Engineering a nanobody against a DUF4259 protein

A surface that mixes nonpolar side chains, charged groups and exposed backbone poses a chemical problem: a binder must cover the greasy parts without stripping water from polar groups that it cannot pair. The site considered here, a stretch of helix and loop on a DUF4259 domain-containing protein from Longimicrobium sp., is such a surface. All structures and outcomes below are computed, and none has been tested by experiment.

Target sequence: MGAWGAGSFDNDDAVDWLADLEHARDLAPIDAAFATVTGEGEPGEPEASVAIAAAEVVAAIDGRPLADLPGEIVDWMASARLQPDPGLTERARAAVQRVRSSSGLKVLWGEGDPAEWYGHIDDLLGRLG

Starting nanobody: QVQLQESGGGLVQPGGSLRLSCAASGRTISDVMVSWFRQAPGKEREFVAVALGSGDSKFYADSVQGRFTVSRDDAKNTVYLQMNSLKPEDTAVYYCAILVRNDDGGTEQYWGQGTQVTVSA

Modelled complex:
Amino acid sequence: MGAWGAGSFDNDDAVDWLADLEHARDLAPIDAAFATVTGEGEPGEPEASVAIAAAEVVAAIDGRPLADLPGEIVDWMASARLQPDPGLTERARAAVQRVRSSSGLKVLWGEGDPAEWYGHIDDLLGRLG
Amino acid sequence: QVQLQESGGGLVQPGGSLRLSCAASGRTISDVMVSWFRQAPGKEREFVAVALGSGDSKFYADSVQGRFTVSRDDAKNTVYLQMNSLKPEDTAVYYCAILVRNDDGGTEQYWGQGTQVTVSA
């Protein structure tokens, strides 16, 4: 039940994290996700997957959602009382760039067709401005 | 079928104001994420503003913060973009878009056809 594709939500870790996001009343789960990949040490596959999912939420808040964004995120954004956070998009970009350059996800997809995964990641980076 | 129609564009002098409308049919949008984008000639489409829904969260691009305001009129199924202190740099075709949850649990994004805003002396 690990991952079934290279897309941001094609894995159990991202989907499980969405359940946590649905209960959140602020941006804390998103910032927590970024913190797990921006410290010392190479991020593992689970932390990297969650960071990518959290970055997709930031892109959606910025008006540039993934084309098939999970509906749970749309529901959460519509009901949550979110405050502007001027550094959030920069933290999202940093997290995604870290996952792209050094992570368990990079290792995983480097064994298959890495062009597809890098295509998804670079599309996300473009949507983060 | 969901349809969006922008209106309210036109020619205005620098420092002037315009209010754009995004009227929806085929779906109620009172609690739906509605975004505004603009595209100037020869440039890529860029984000302007978003209203996230019933939680009343609103976000704006840095270039329009403090000058533009998004609002809703639920009775008319319409979202507005109030544009004040307009500058020549605001000249563009303005589009609204919505992001909605579909029956399969996923999402879809719908776009209007755009309305022209021209700011010149």

Residues are numbered sequentially along each chain, without an antibody numbering scheme. Mutated residues always belong to the nanobody, mostly to its binding loops (CDR1, CDR2 and CDR3), and the residues they touch belong to the target. Each mutant is built on the current lead and compared with it. The first lead is the starting nanobody, which has no reliably modelled position on the target.

Mutant 1 has leucine in place of Met33 in CDR1 and tyrosine in place of Ser57 in CDR2; neither old residue has contacts that can be assigned. It is predicted to bind far more tightly and becomes the current lead. Leu33 rests on Ile61 and Met77. Tyr57 lies against Ile61, Leu82, Gln83 and Leu88, with a hydrogen bond to Asp62 and a backbone hydrogen bond to Leu82. Covering this nonpolar patch probably anchors the nanobody, though the two mutations cannot be credited separately.

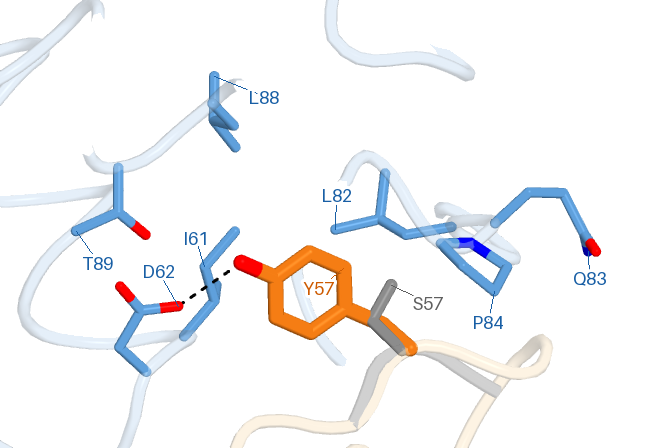
Tyrosine in place of Ser57 near target Ile61, Asp62 and Leu82, with the old binder laid onto the new pose (old side chain gray, new orange, target blue). Throughout, dashed lines are the polar contacts of just the one model drawn; some don't hold up in repeat predictions, and the text doesn't count them.

Mutant 2 puts lysine in place of Gly106 and glycine in place of Thr107, both in CDR3. Gly106 only grazes Leu69 and Gly71, while Thr107 hydrogen-bonds to the Leu69 backbone and touches Leu69 and Val74. Predicted binding is tighter, and both mutations are carried forward. Gly107 keeps the backbone-to-backbone bond with Leu69, and Lys106 lies against Asp68. A positive charge beside this acid may help, as may the flexibility of glycine.

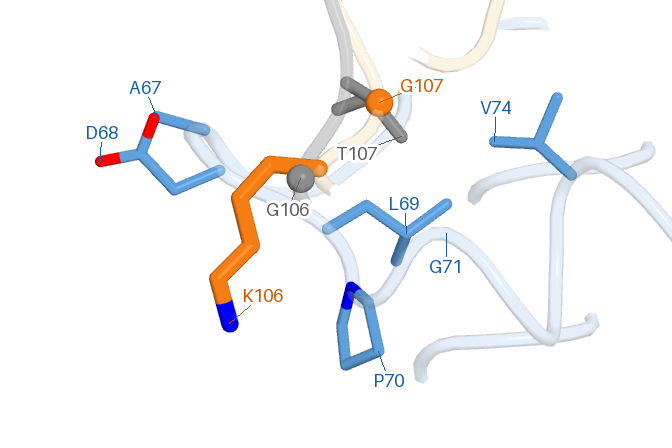
Lysine in place of Gly106 and glycine in place of Thr107, near target Asp68, Leu69 and Val74.

Mutant 3 has glycine in place of Ser54 in CDR2 and leucine in place of Arg101 in CDR3. Ser54 hydrogen-bonds to the backbone of Met77, Ala78 and Arg81; Arg101 covers Gly71 and Val74 and forms a salt bridge with Asp75. The mutant is predicted to bind far more weakly. Leu101 keeps the packing but cannot pair with the acid, and Gly54 has no hydroxyl to offer. Either polar loss could be responsible.

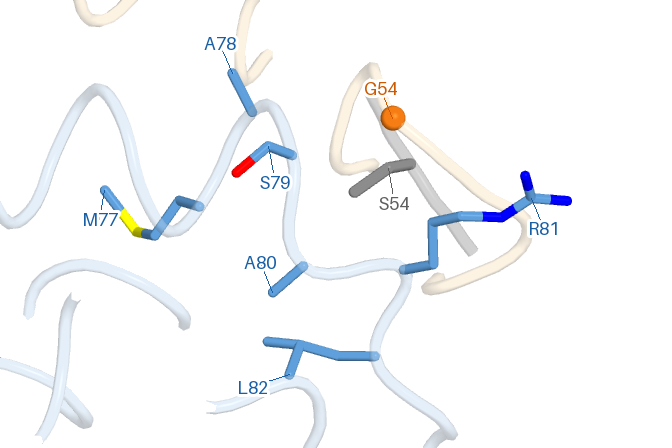
Glycine in place of Ser54, near target Met77, Ala78 and Arg81.

Mutant 4 carries valine in place of Asp31, arginine in place of Val50, leucine in place of Gly55 and valine in place of Leu99. Asp31 touches Ala78, Val50 touches Asp62 and Gly63, Gly55 skims Arg81 to Gln83, and Leu99, in CDR3, rests on Pro65 and Val74. Much weaker binding is predicted. Arg50 gains a salt bridge with Asp62, but Val31 and Leu55 find no steady partner, Val99 scarcely reaches the target, and the nanobody's Phe47 loses its contacts. The lost packing apparently outweighs the new ion pair.

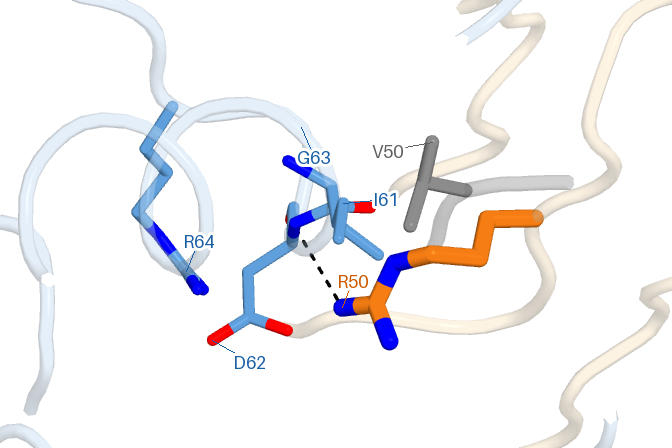
Arginine in place of Val50, near target Ile61, Asp62 and Gly63.

Mutant 5 has isoleucine in place of Leu52, asparagine in place of Gly55, lysine in place of Arg101 and arginine in place of Glu108. Leu52 touches Ile61 and Leu82, Gly55 makes only glancing contact, Arg101 pairs with Asp75, and Glu108 has no steady partner. This combination is predicted to bind more tightly and becomes the current lead. Ile52 rests on Met77, Asn55 hydrogen-bonds to the backbone of Met77 and Ala80, Lys101 preserves the Asp75 salt bridge, and Arg108 forms one with Asp68. Exchanging an acid for a base near Asp68 is a plausible source of the gain, but it is not tested alone.

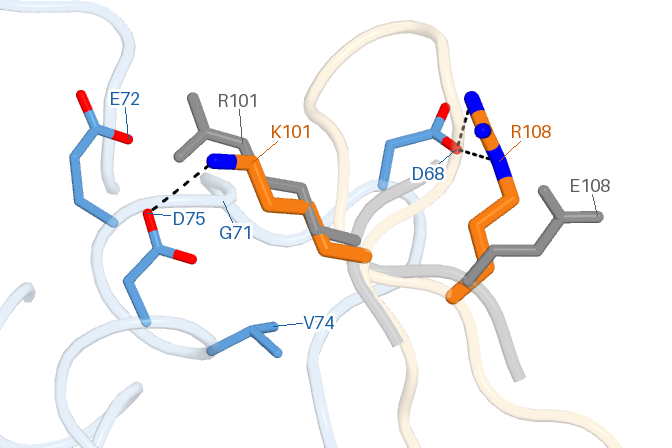
Lysine in place of Arg101 and arginine in place of Glu108, near target Asp68 and Asp75.

Mutant 6 places tyrosine at Leu99 and leucine at Gly107. In the current lead, Leu99 nestles among Pro65, Leu69, Val74 and Met77, and Gly107 bonds to the Leu69 backbone. The mutant is predicted to bind far more weakly, with no dependable pose. Both replacements add bulk near Leu69, so crowding is a reasonable guess.

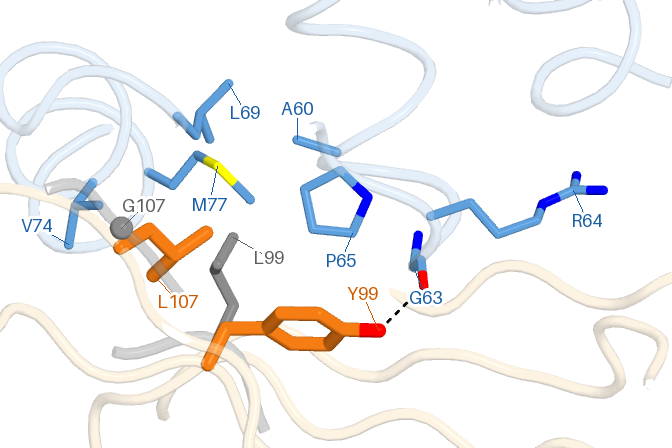
Tyrosine in place of Leu99 and leucine in place of Gly107, near target Pro65, Leu69 and Val74.

Mutant 7 has lysine in place of Val100, which just brushes Val74, and valine in place of Gly105, which shares a backbone hydrogen bond with Gly71. Predicted binding falls steeply, and the nanobody can no longer be placed reliably. The old contacts explain little, but either residue may help to shape CDR3; glycine allows backbone angles that valine resists.

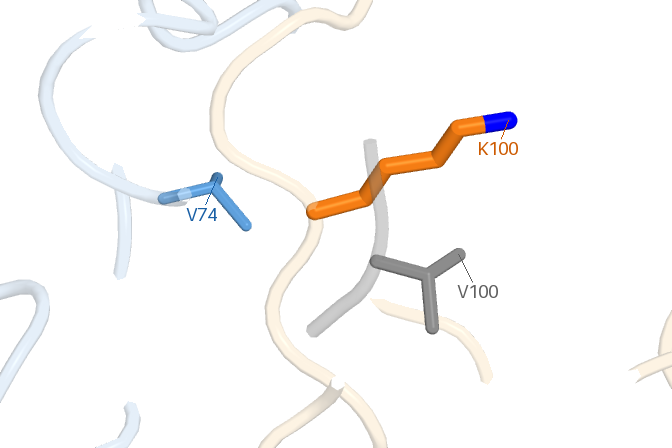
Lysine in place of Val100 near target Val74, with the mutant laid onto the earlier design's pose.

Mutant 8 introduces isoleucine in place of Leu33, methionine in place of Ile52, tryptophan in place of Asn55 and valine in place of Lys101. Leu33 covers Ile61 and Met77, Ile52 touches Met77, Asn55 bonds to the target backbone, and Lys101 pairs with Asp75. It is predicted to bind more weakly. Ile33 trades Ile61 for Ala78 while Met52 reaches Ile61, so the patch stays covered. Trp55 has no steady contact and Val101 forms no salt bridge. These losses are the likelier cause, despite a new pairing of the nanobody's Asp56 with target Arg81.

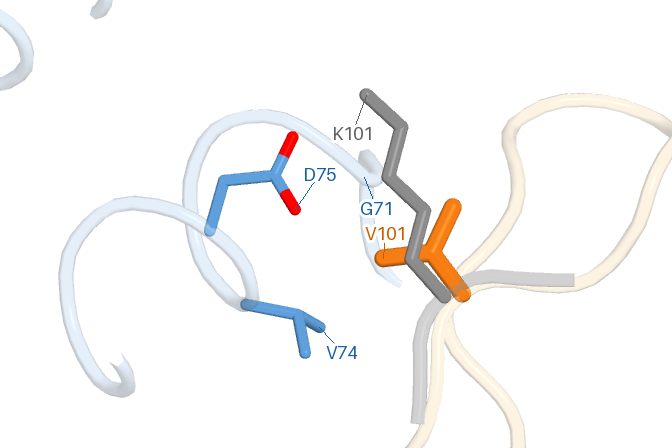
Valine in place of Lys101, near target Gly71, Val74 and Asp75.

Mutant 9 has valine in place of Ile52, which touches Met77, and asparagine in place of Lys58, which grazes Pro84. The prediction is for weaker binding. Both new residues keep those contacts, yet the nanobody's Ser54 loses its hold on Ala78 and its Leu99 leaves Leu69. The smaller valine may let the loops settle differently, although the cause is uncertain.

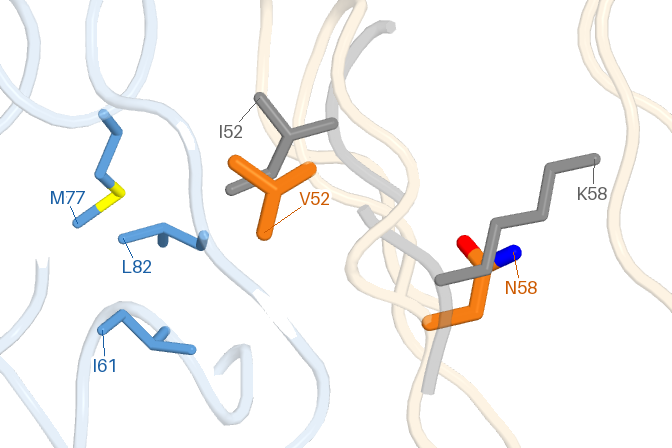
Valine in place of Ile52 and asparagine in place of Lys58, with target Ile61, Met77 and Leu82.

Mutant 10 puts glycine in place of Asn55, which bonds to the backbone of Met77 and Ala80, and arginine in place of Lys58, at the fringe near Pro84. Predicted binding is essentially unchanged, and the current lead stays. Gly55 merely brushes Arg81, and Arg58 remains peripheral. The Asn55 hydrogen bonds thus seem dispensable, perhaps because they only replace bonds to water.

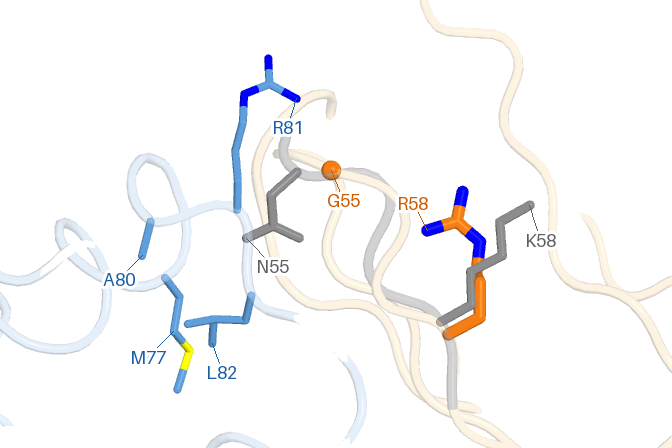
Glycine in place of Asn55 and arginine in place of Lys58, with target Met77, Ala80 and Arg81.

Mutant 11 has tryptophan in place of Tyr57 and leucine in place of Gly105. Tyr57 spans Ile61, Leu82, Gln83 and Pro84, and Gly105 bonds to the Gly71 backbone. It is predicted to bind far more weakly. The local contacts do not show why: all survive, and Trp57 adds a hydrogen bond to the Gln83 backbone. Elsewhere the nanobody's Ser54, Phe59 and Leu99 lose packing, which suggests that added bulk disturbs the wider fit.

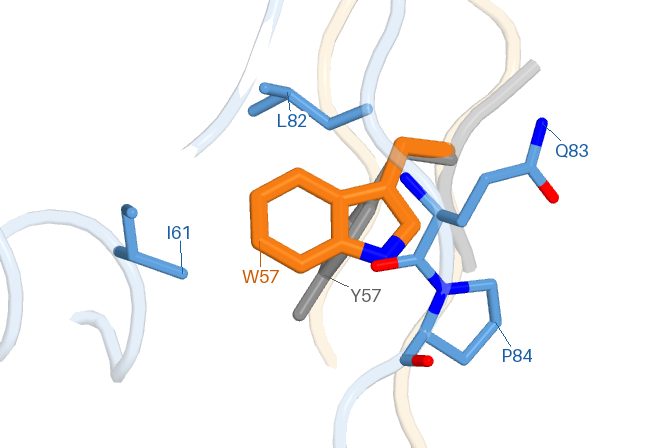
Tryptophan in place of Tyr57, near target Ile61, Leu82, Gln83 and Pro84.

Mutant 12 carries methionine in place of Ser35, a CDR1 residue that skims Gly63, and lysine in place of Ser54, which packs on Ala78 and bonds to its backbone. A large loss of affinity is predicted, and the nanobody shifts on the target. Met35 and Lys54 barely reach Ile61 and Ala78, respectively, while Leu33 leaves Ile61 and Ile52 leaves Met77. One or both long side chains probably cannot fit where serine does.

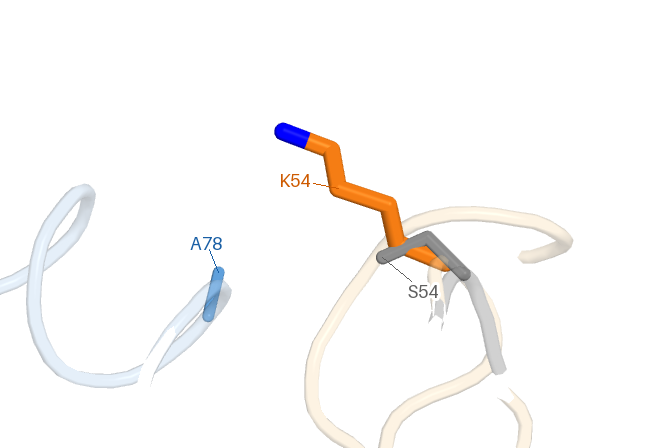
Lysine in place of Ser54 near target Ala78, with the old binder laid onto the new pose.

Mutant 13 has threonine in place of Ser54, isoleucine in place of Tyr57, isoleucine in place of Arg108 and aspartate in place of Gln109. The first three old residues engage Ala78, the Ile61 patch and Asp68, respectively; Gln109 bonds to the Gly63 backbone and touches Pro65. The mutant is predicted to bind much more weakly and has no trustworthy pose. It gives up an aromatic ring and a salt bridge while bringing negative charge toward an acidic target, and any of these could matter.

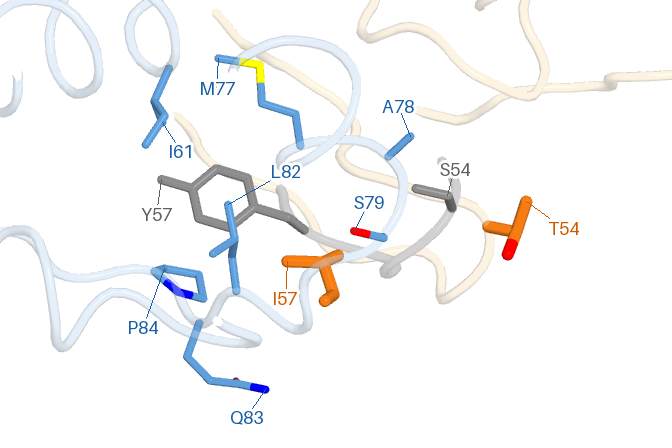
Isoleucine in place of Tyr57 and threonine in place of Ser54 near target Ile61, Ala78 and Leu82, with the mutant laid onto the earlier design's pose.

Mutant 14 puts alanine in place of Phe59, isoleucine in place of Leu99, serine in place of Gly107 and glycine in place of Arg108. Phe59, in CDR2, touches Pro86, Leu99 fills its nonpolar hollow, Gly107 bonds to Leu69, and Arg108 pairs with Asp68. Binding is predicted to be far weaker. Ser107 adds contacts with Leu69, but Ala59 and Gly108 have no steady partners, and Ile99 keeps only Pro65. Isoleucine branches closer to the backbone than leucine does, which may shorten its reach.

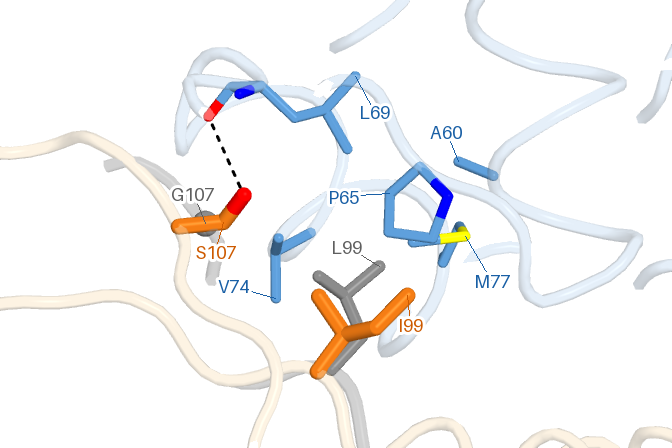
Isoleucine in place of Leu99 and serine in place of Gly107, near target Pro65, Leu69, Val74 and Met77.

Mutant 15 has glycine in place of Asn55, asparagine in place of Tyr57, threonine in place of Gly107 and glutamate in place of Arg108. The old residues engage, in turn, Met77 and Ala80, the Ile61 patch, Leu69 and Asp68. It is predicted to bind far more weakly, and no convincing pose emerges. Gly55, Thr107 and Glu108 all occur in mutant 1, which does have a pose, so suspicion falls mainly on the loss of the Tyr57 ring.

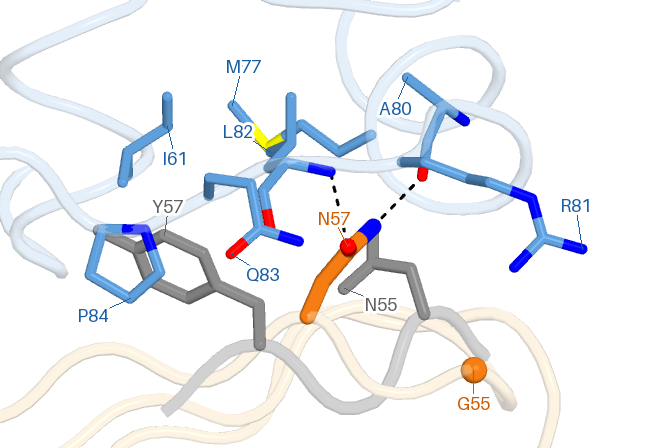
Asparagine in place of Tyr57 and glycine in place of Asn55, near target Ile61, Met77 and Leu82.

Mutant 16 introduces tyrosine in place of Asn55, glutamine in place of Gly107, lysine in place of Arg108 and glutamate in place of Gln109. Asn55, Gly107 and Gln109 all bond to the target backbone, and Arg108 pairs with Asp68. Predicted affinity drops sharply, leaving the pose unresolved. Lysine retains the charge, so likelier causes are the bulk at 55 or 107, or the glutamate, which cannot donate a hydrogen bond as glutamine does.

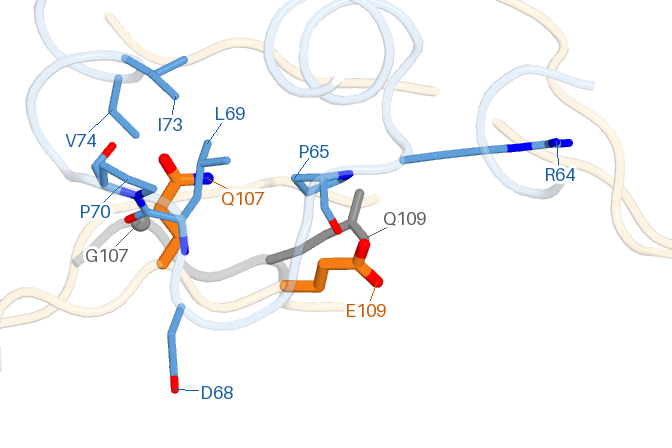
Glutamine in place of Gly107 and glutamate in place of Gln109 near target Pro65, Asp68 and Leu69, with the mutant laid onto the earlier design's pose.

Mutant 17 has tryptophan in place of Tyr57, on the Ile61 patch, and arginine in place of Gly107, beside Leu69. It is predicted to bind far more weakly and cannot be positioned with confidence. Since mutant 11 keeps a pose with Trp57, the long arginine may be the additional burden.

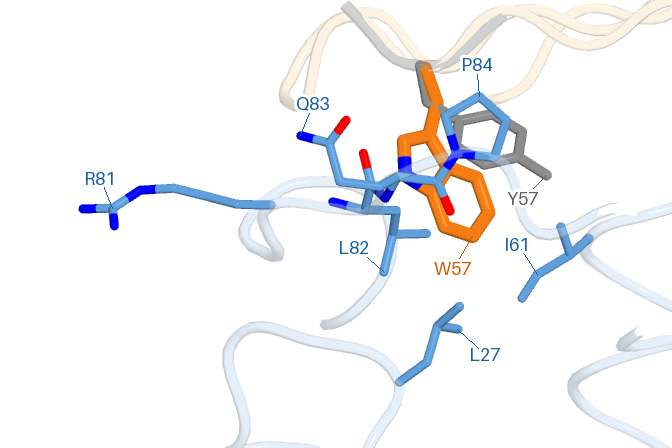
Tryptophan in place of Tyr57 near target Ile61, Leu82 and Pro84, with the mutant laid onto the earlier design's pose.

Mutant 18 carries tyrosine in place of Leu33, which covers Ile61 and Met77, and valine in place of Leu99, which touches Pro65, Leu69, Val74 and Met77. The computed result is much weaker binding. Tyr33 keeps both partners, but Val99 reaches only Pro65, and the nanobody's Ser54 and Phe59 lose packing. An underfilled hollow is a likely cause, though the larger ring at 33 may contribute.

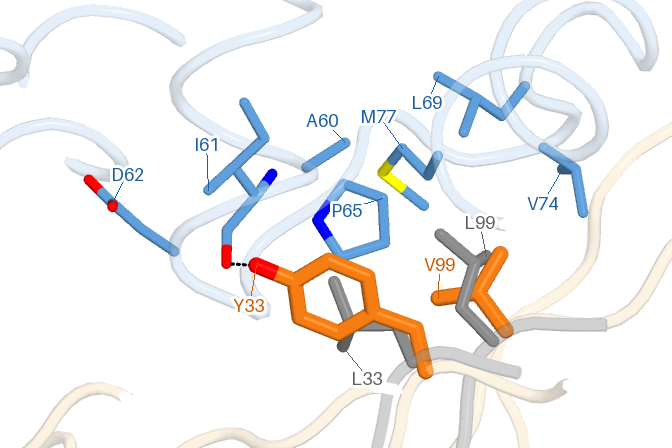
Tyrosine in place of Leu33 and valine in place of Leu99, near target Ile61, Pro65, Val74 and Met77.

The best design overall is mutant 5, which includes the mutations of mutants 1 and 2. It has a confidently modelled interface and is predicted to bind far more tightly than the starting nanobody.

Final sequence: QVQLQESGGGLVQPGGSLRLSCAASGRTISDVLVSWFRQAPGKEREFVAVAIGSNDYKFYADSVQGRFTVSRDDAKNTVYLQMNSLKPEDTAVYYCAILVKNDDGKGRQYWGQGTQVTVSA

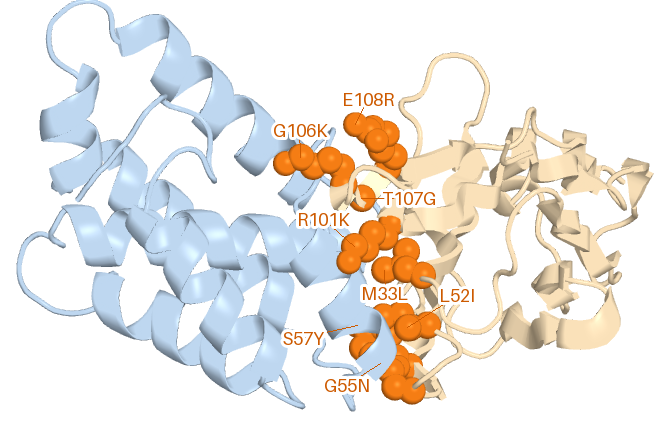
The whole final complex, with the target pale blue, the nanobody pale orange and side chains that differ from the start as orange spheres.

What this target wants must be inferred from mutations made in groups. The predictions favor a closely fitted nonpolar core: leucine at nanobody position 33 and isoleucine at 52 over the target's Ile61 and Met77, tyrosine at 57 along Ile61 and Leu82 to Pro84, and leucine at 99 among Pro65, Leu69, Val74 and Met77. The nanobody's Phe37 and Phe59 extend this packing. Around the core, the predictions favor positive side chains at 101, facing target Asp75, and at 106 and 108, facing Asp68. Where the nanobody meets the target backbone, they favor serine at 54, glycine at 105 and 107, and glutamine at 109. Position 55 appears to accept asparagine or glycine.

The changes to avoid are those that recur in mutants predicted to bind more weakly: replacing Tyr57 or Leu99, removing the charge at 101 or 108, putting an acid at 109, and adding large side chains at 54, 55, 105 or 107. In these models, a new hydrogen bond or salt bridge does not make up for a poorer fit across the interface.